The target is a flavin reductase like domain-containing protein: MSQFATGVTVITTIDDQGEPHAMTANSFTSVCLDPPTVLVCVGHSTHTFGFLEKVGRFGVNILGQDQEAVGAYFALRPEAREGGVDYSYSVSGNGLPVLENSMVFMSCEVIGAHVYGDHTVYLGEVKEVRQNEHAVKPLMFFRSRWYHPDGG

The starting minibinder is: HSSEEEERLRELFAEQNRENLEIARLFAEAFKAEQAGGDDEEVDELYARGMERVMASEDEFYEALREILFG

The two are predicted to dock like this:
Amino acid sequence: MSQFATGVTVITTIDDQGEPHAMTANSFTSVCLDPPTVLVCVGHSTHTFGFLEKVGRFGVNILGQDQEAVGAYFALRPEAREGGVDYSYSVSGNGLPVLENSMVFMSCEVIGAHVYGDHTVYLGEVKEVRQNEHAVKPLMFFRSRWYHPDGG
Amino acid sequence: HSSEEEERLRELFAEQNRENLEIARLFAEAFKAEQAGGDDEEVDELYARGMERVMASEDEFYEALREILFG
């Protein structure tokens, strides 16, 4: 656990028009290595909830330490996102938006959901992993967390 | 944006990541029980423990975030 990455996590998906949608997740975790499985919690009042229910898949973007402003921007409700923050999207092999310059991207398919009050916990099986740049911390965290869940 | 704001954001996200380590342990236990075919009520209770931590952490995070950005 001492090698756990200290990155900001942004969830990406697509809206009903196929356009990118992103939201900072304040609760992202890995729960299993085999199959590689992650978990995110999404509030029912967010646009992301509606899109995940329809699309059933999402991207996980782990941002670098120099991207805190991007993480703060996507933590705001879309209506409150004022003033430009420098970011852009590319597209993954399965069509999910990828935040450019993120340290790690994971393409995930929803395999389970648990409703608790006004939030839903989504379980996602990781289908694709992309590392954007050489990054010692994310590489070590990825290897430690993804290959040895009880070795952390 | 100011370097002070960036440092405060970095600290906020670092604290959230530390809380997420404990949350991760709770959800990993819940997932393991579910995959082993555990009793529905027991599995639901384990997920509820994780979610209670998430919701409390979420409230603190957004309060701090608003103070950094708008306070």
């Amino acid at each position: 656990m001492s090698q756990f990455a200290t990155g900001v996590t942004v969830i990406t998906t697509i809206d009903d028009q196929g356009e990118p949608h992103a939201m900072t997740a304040n609760s992202f975790t890995s729960v299993c290595l085999d199959p590689p499985t992650v978990l995110v919690c999404v509030g029912h009042s967010t646009h992301t909830f509606g899109f995940l229910e329809k699309v059933g898949r999402f991207g996980v973007n782990i941002l670098g330490q120099d991207q805190e402003a991007v993480g703060a921007y996507f933590a705001l409700r879309p209506e409150a996102r004022e003033g430009g923050v420098d970011y852009s999207y590319s597209v993954s092999g399965n069509g999910l938006p990828v935040l450019e310059n993120s340290m790690v991207f994971m393409s995930c398919e929803v395999i389970g959901a648990h409703v608790y009050g006004d939030h839903t916990v989504y379980l996602g099986e990781v289908k694709e992993v992309r590392q954007n740049e050489h990054a010692v911390k994310p590489l070590m965290f990825f290897r430690s967390r993804w290959y040895h869940p009880d070795g952390g | 944006h100011s370097s002070e704001e960036e440092e405060r954001l970095r600290e906020l996200f670092a604290e959230q990541n530390r809380e997420n380590l404990e949350i991760a342990r709770l959800f990993a236990e819940a997932f393991k029980a579910e995959q082993a075919g555990g009793d529905d009520e027991e599995v639901d209770e384990l997920y509820a423990r994780g979610m209670e931590r998430v919701m409390a952490s979420e409230d603190e995070f957004y309060e701090a975030l608003r103070e950094i950005l708008f306070g």

All structures and outcomes here come from computational predictions of the binding interface, not from measurements.

The first mutant, F31L, replaces a binder phenylalanine that lies against the target's Val31, Cys32, Thr37 and Leu123. After this mutation, predicted affinity is much lower than that of the starting design. The mutant cannot be placed reliably on the target, suggesting that this largely nonpolar patch needs the broad aromatic ring.

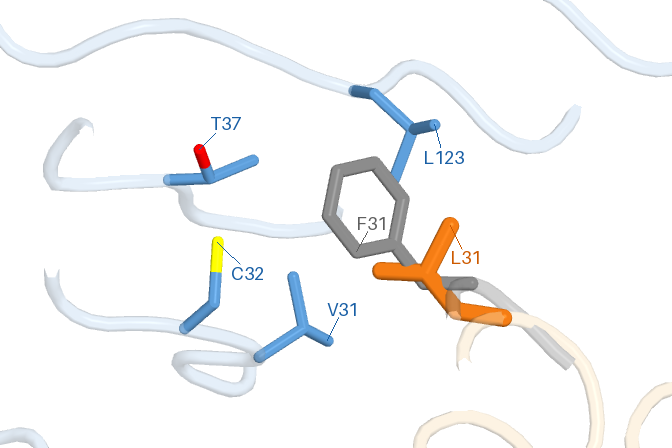
F31L, with the old side chain gray, the new one orange, and target Val31, Cys32, Thr37 and Leu123 blue. In every panel, a dashed line is a polar contact in that particular model; a bond that most other predictions lack is treated as absent in the text.

N20M changes a first-helix asparagine that hydrogen-bonds to the backbone of target Asn26. The predicted outcome for binding is an improvement. Met20 rests on target Ser27 and Thr29, and burying its flexible side chain probably repays the lost bond. This mutant becomes the current lead.

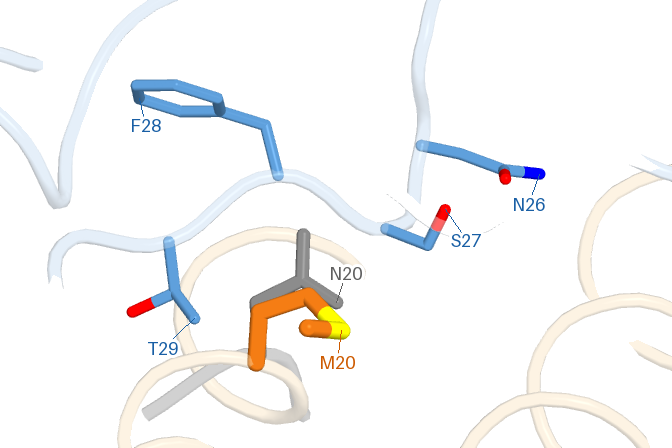
N20M beside target Asn26, Ser27, Phe28 and Thr29.

In the second helix, M51V shortens a side chain touching target Tyr116, His119 and Val121. The binder shows a computed gain in affinity over the current lead. Val51 exchanges Val121 for target Cys41, and the binder shifts, its Phe27 reaching Val121 and its Asn17 hydrogen-bonding to target Thr6. The compact residue may let the helices settle better. M51V is kept.

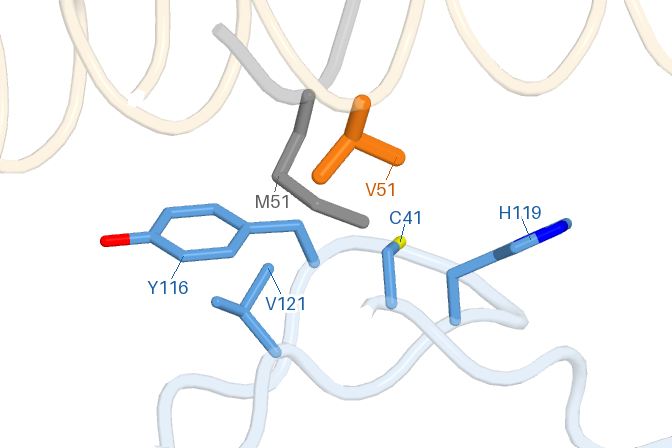
M51V among target Cys41, Tyr116, His119 and Val121.

F13Y adds a hydroxyl to a ring nestled among target Val8, Glu68, Gly71 and Ala72. Afterward, modelled affinity is much lower. Tyr13 hydrogen-bonds to the backbone of Gly71 and Ala72 instead of packing there, and those bonds may not repay the cost of stripping water from the hydroxyl.

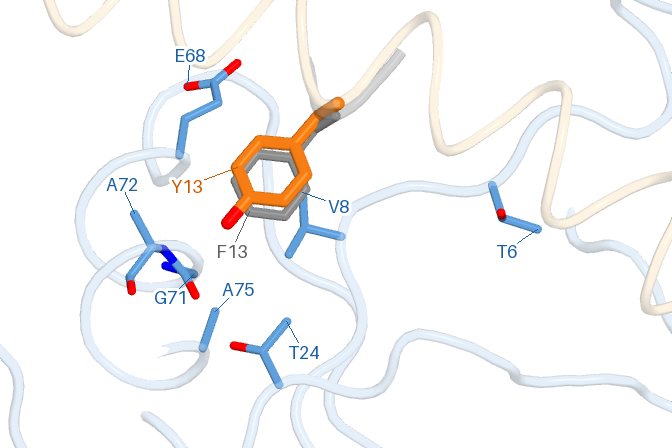
F13Y with target Val8, Glu68, Gly71 and Ala72.

A24L enlarges a first-helix alanine sitting against target Thr29. The expected result is a steep decline in binding. Leu24 gains no new partner, while binder Met20 loses target Ser27, so the extra bulk probably disturbs a close fit.

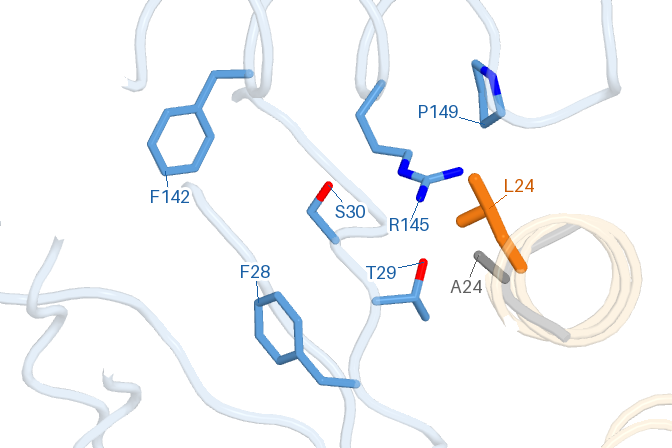
A24L near target Phe28, Thr29 and Ser30.

M55K puts a charge where a second-helix methionine touches target His119. The mutant shows predicted parity with the current lead and is set aside. Lys55 keeps that contact and forms a salt bridge with target Asp118, but desolvation and losses elsewhere, including binder Asn17's bond to target Thr6, may cancel the benefit.

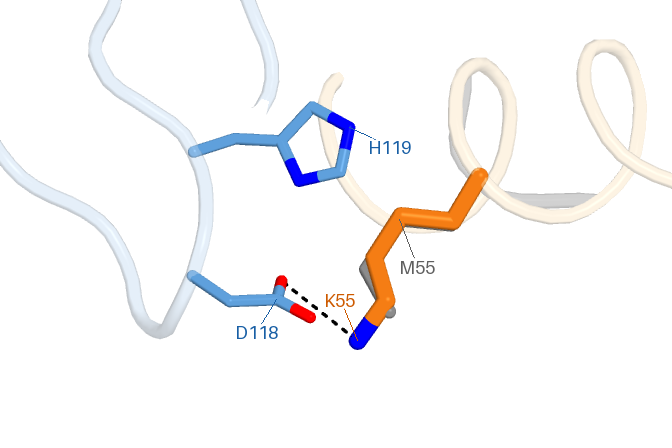
M55K beside target Asp118 and His119.

L65Q alters a second-helix leucine lying across target Ala72, Ala75 and Leu76. With glutamine there, computed affinity is far lower. No dependable binding arrangement emerges, plausibly because a polar amide is a poor partner for these hydrocarbon side chains.

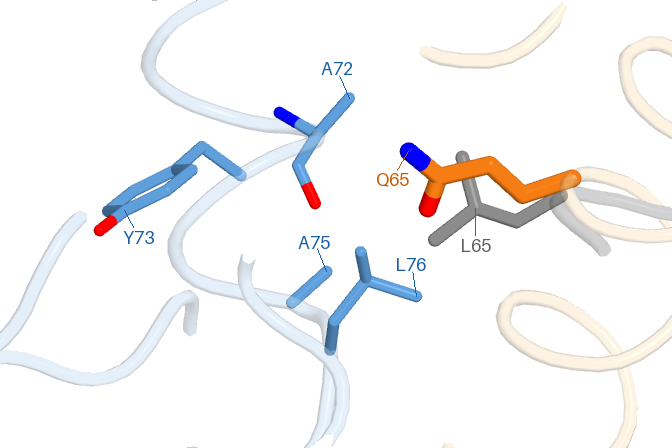
L65Q, overlaid on the earlier pose, with target Ala72, Ala75 and Leu76.

One helical turn away, F61Y modifies a ring resting on target Ala75. The modelled outcome is a decline in binding. Tyr61 only grazes target Thr24, Asn26 and Ala75, suggesting that accommodating the hydroxyl loosens the ring's packing.

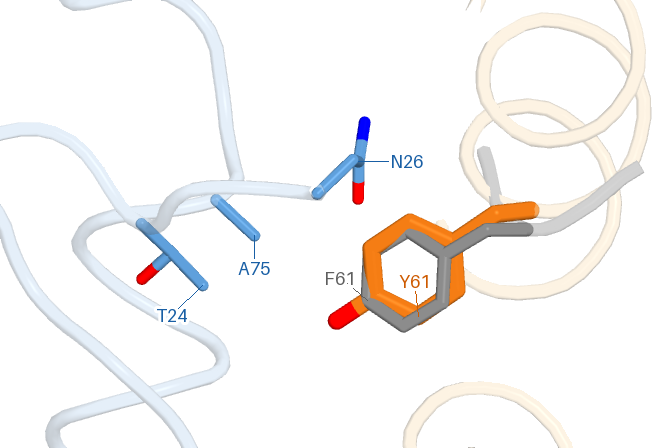
F61Y near target Thr24, Asn26 and Ala75.

L9G removes a first-helix side chain that contacts target Ala72. The binder shows a large predicted loss in affinity relative to the current lead. Gly9 makes no lasting contact, and the binder shifts. Both lost packing and glycine's poor helix propensity may contribute.

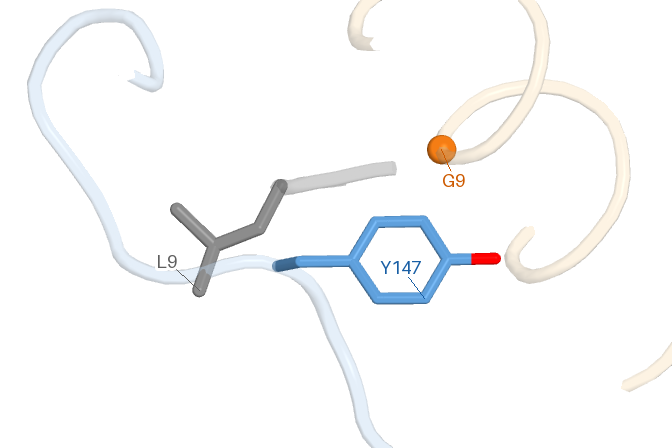
L9G, with the old binder overlaid on the new pose and target Tyr147 drawn.

F31V returns to the binder ring covering target Val31, Cys32 and Leu123. After the mutation, expected affinity is lower. The new valine reaches only target Val31, again pointing to the value of the ring's coverage. The contacts do not explain why the larger leucine is more disruptive, though it was tested in a different lead.

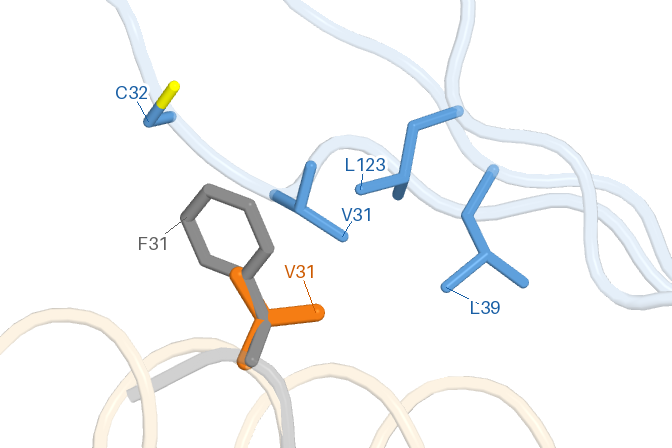
F31V facing target Val31, Cys32, Leu39 and Leu123.

R25Q replaces a first-helix arginine with no persistent target contact. The computed outcome is a sharp decline in binding. Gln25 also stays unengaged, and the scattered contacts gained and lost elsewhere offer no clear explanation.

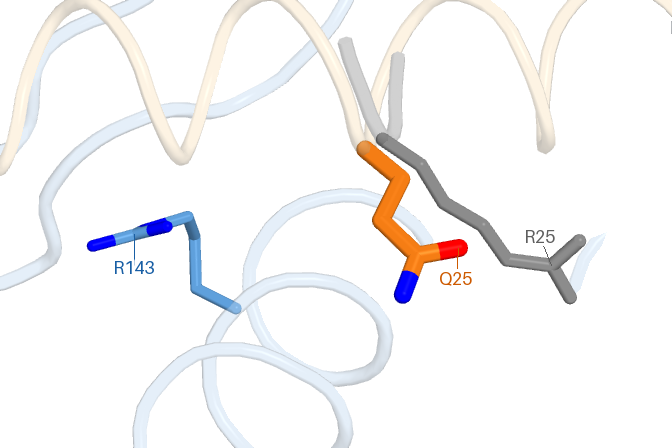
R25Q with target Arg143.

V51Y introduces a large ring where valine meets target Cys41, Tyr116 and His119. The mutant is predicted to lose heavily in affinity against the current lead, and its placement is uncertain. Since valine also outperforms methionine, space here is probably limited.

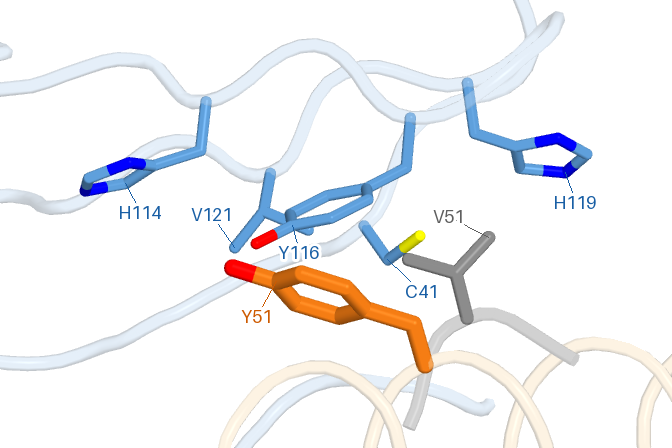
V51Y among target Cys41, His114, Tyr116, His119 and Val121.

L9S puts a small polar residue in place of the leucine touching target Ala72. Modelled affinity is then much lower. Ser9 finds no stable partner, the binder moves, and its Phe13 loses target Val8, Glu68 and Gly71. Together with L9G, this suggests that leucine holds this end of the helix in position.

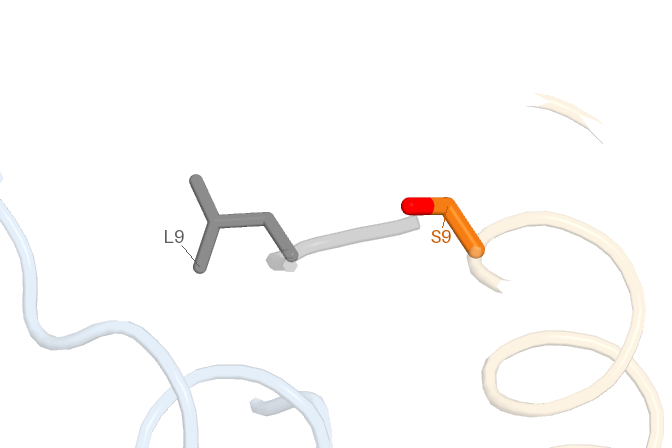
L9S, with the old binder overlaid on the new pose.

E58A trims a second-helix glutamate that touches target Asn26 and both packs against and hydrogen-bonds to target His119. The predicted outcome is a large decline in binding. Ala58 merely brushes Asn26, apparently lacking the reach and polar tip needed to link the two target loops.

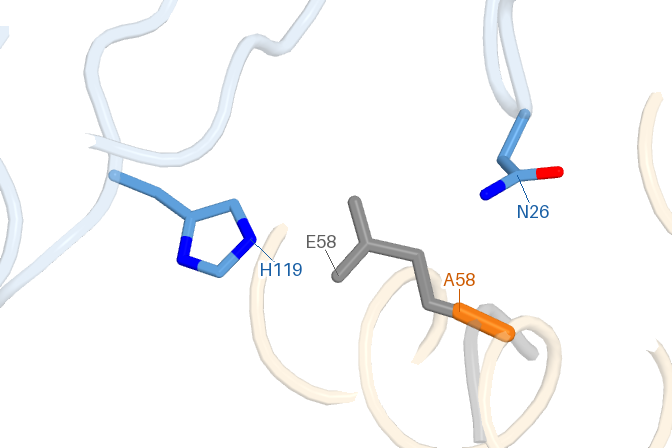
E58A with target Asn26 and His119.

A24S, M55K and Y62D come together, replacing residues that contact target Thr29, His119 and Leu76, respectively. The binder shows a computed gain in affinity over the current lead, and all three are carried forward. Ser24 still packs against Thr29 and adds hydrogen bonds to it and to the backbone of target Phe28. Lys55 again pairs with target Asp118, while Asp62 makes no sustained contact. Serine plausibly suits a polar site too tight for leucine, but the gain cannot be assigned to any one mutation.

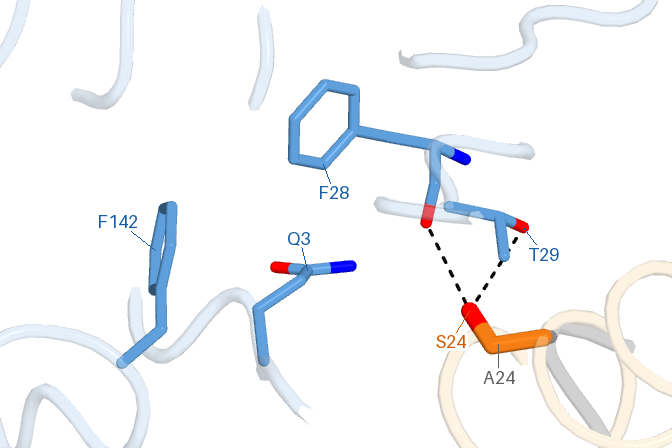
A24S near target Gln3, Phe28, Thr29 and Phe142.

R10H, I23Q and A28R all alter the first helix, where Arg10 forms salt bridges with target Asp66 and Glu68, Ile23 skims target Asn26 and Ser27, and Ala28 lightly touches target Thr29 and Val31. After these mutations, predicted affinity is about the same, and the current lead stands. His10 trades the salt bridges for packing and a hydrogen bond with Glu68, and Gln23 remains marginal. Arg28 lies along Thr29 and Val31 and hydrogen-bonds to the backbone of target Ser30. Gains and losses may offset each other.

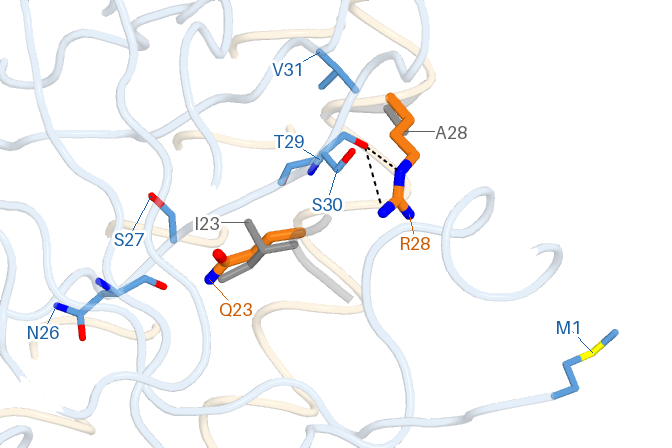
A28R and I23Q beside target Asn26, Ser27, Thr29, Ser30 and Val31.

The best design carries N20M, A24S, M51V, M55K and Y62D, and is predicted to bind far better than the start: HSSEEEERLRELFAEQNREMLEISRLFAEAFKAEQAGGDDEEVDELYARGVERVKASEDEFDEALREILFG

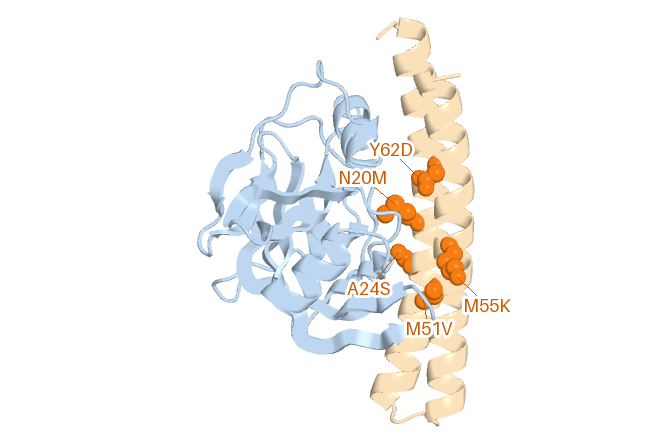
The final complex, with the target pale blue, the binder pale orange, and side chains that differ from the start as orange spheres.

For this target, the predictions favor a binder with nonpolar anchors in two regions. Binder Leu9, Phe13, Phe61 and Leu65 cover the target helix around Ala72 and Ala75, while binder Phe27 and Phe31 spread over the strands bearing target Val31, Cys32, Leu39, Val121 and Leu123. Between these regions, fit matters: methionine is preferred at binder position 20, a compact valine at 51, and a small residue at 24. Among polar contacts, binder Glu58 against target His119 has the clearest support, whereas adding a salt bridge through binder Lys55 brings no predicted gain alone.

The predictions disfavor hydroxyls on the binder's rings at 13 and 61, smaller aliphatic residues at 31, bulk at 24 or 51, and loss of the hydrophobic side chains at 9 or 65. They also favor keeping binder Arg25, although it has no lasting contact with the target.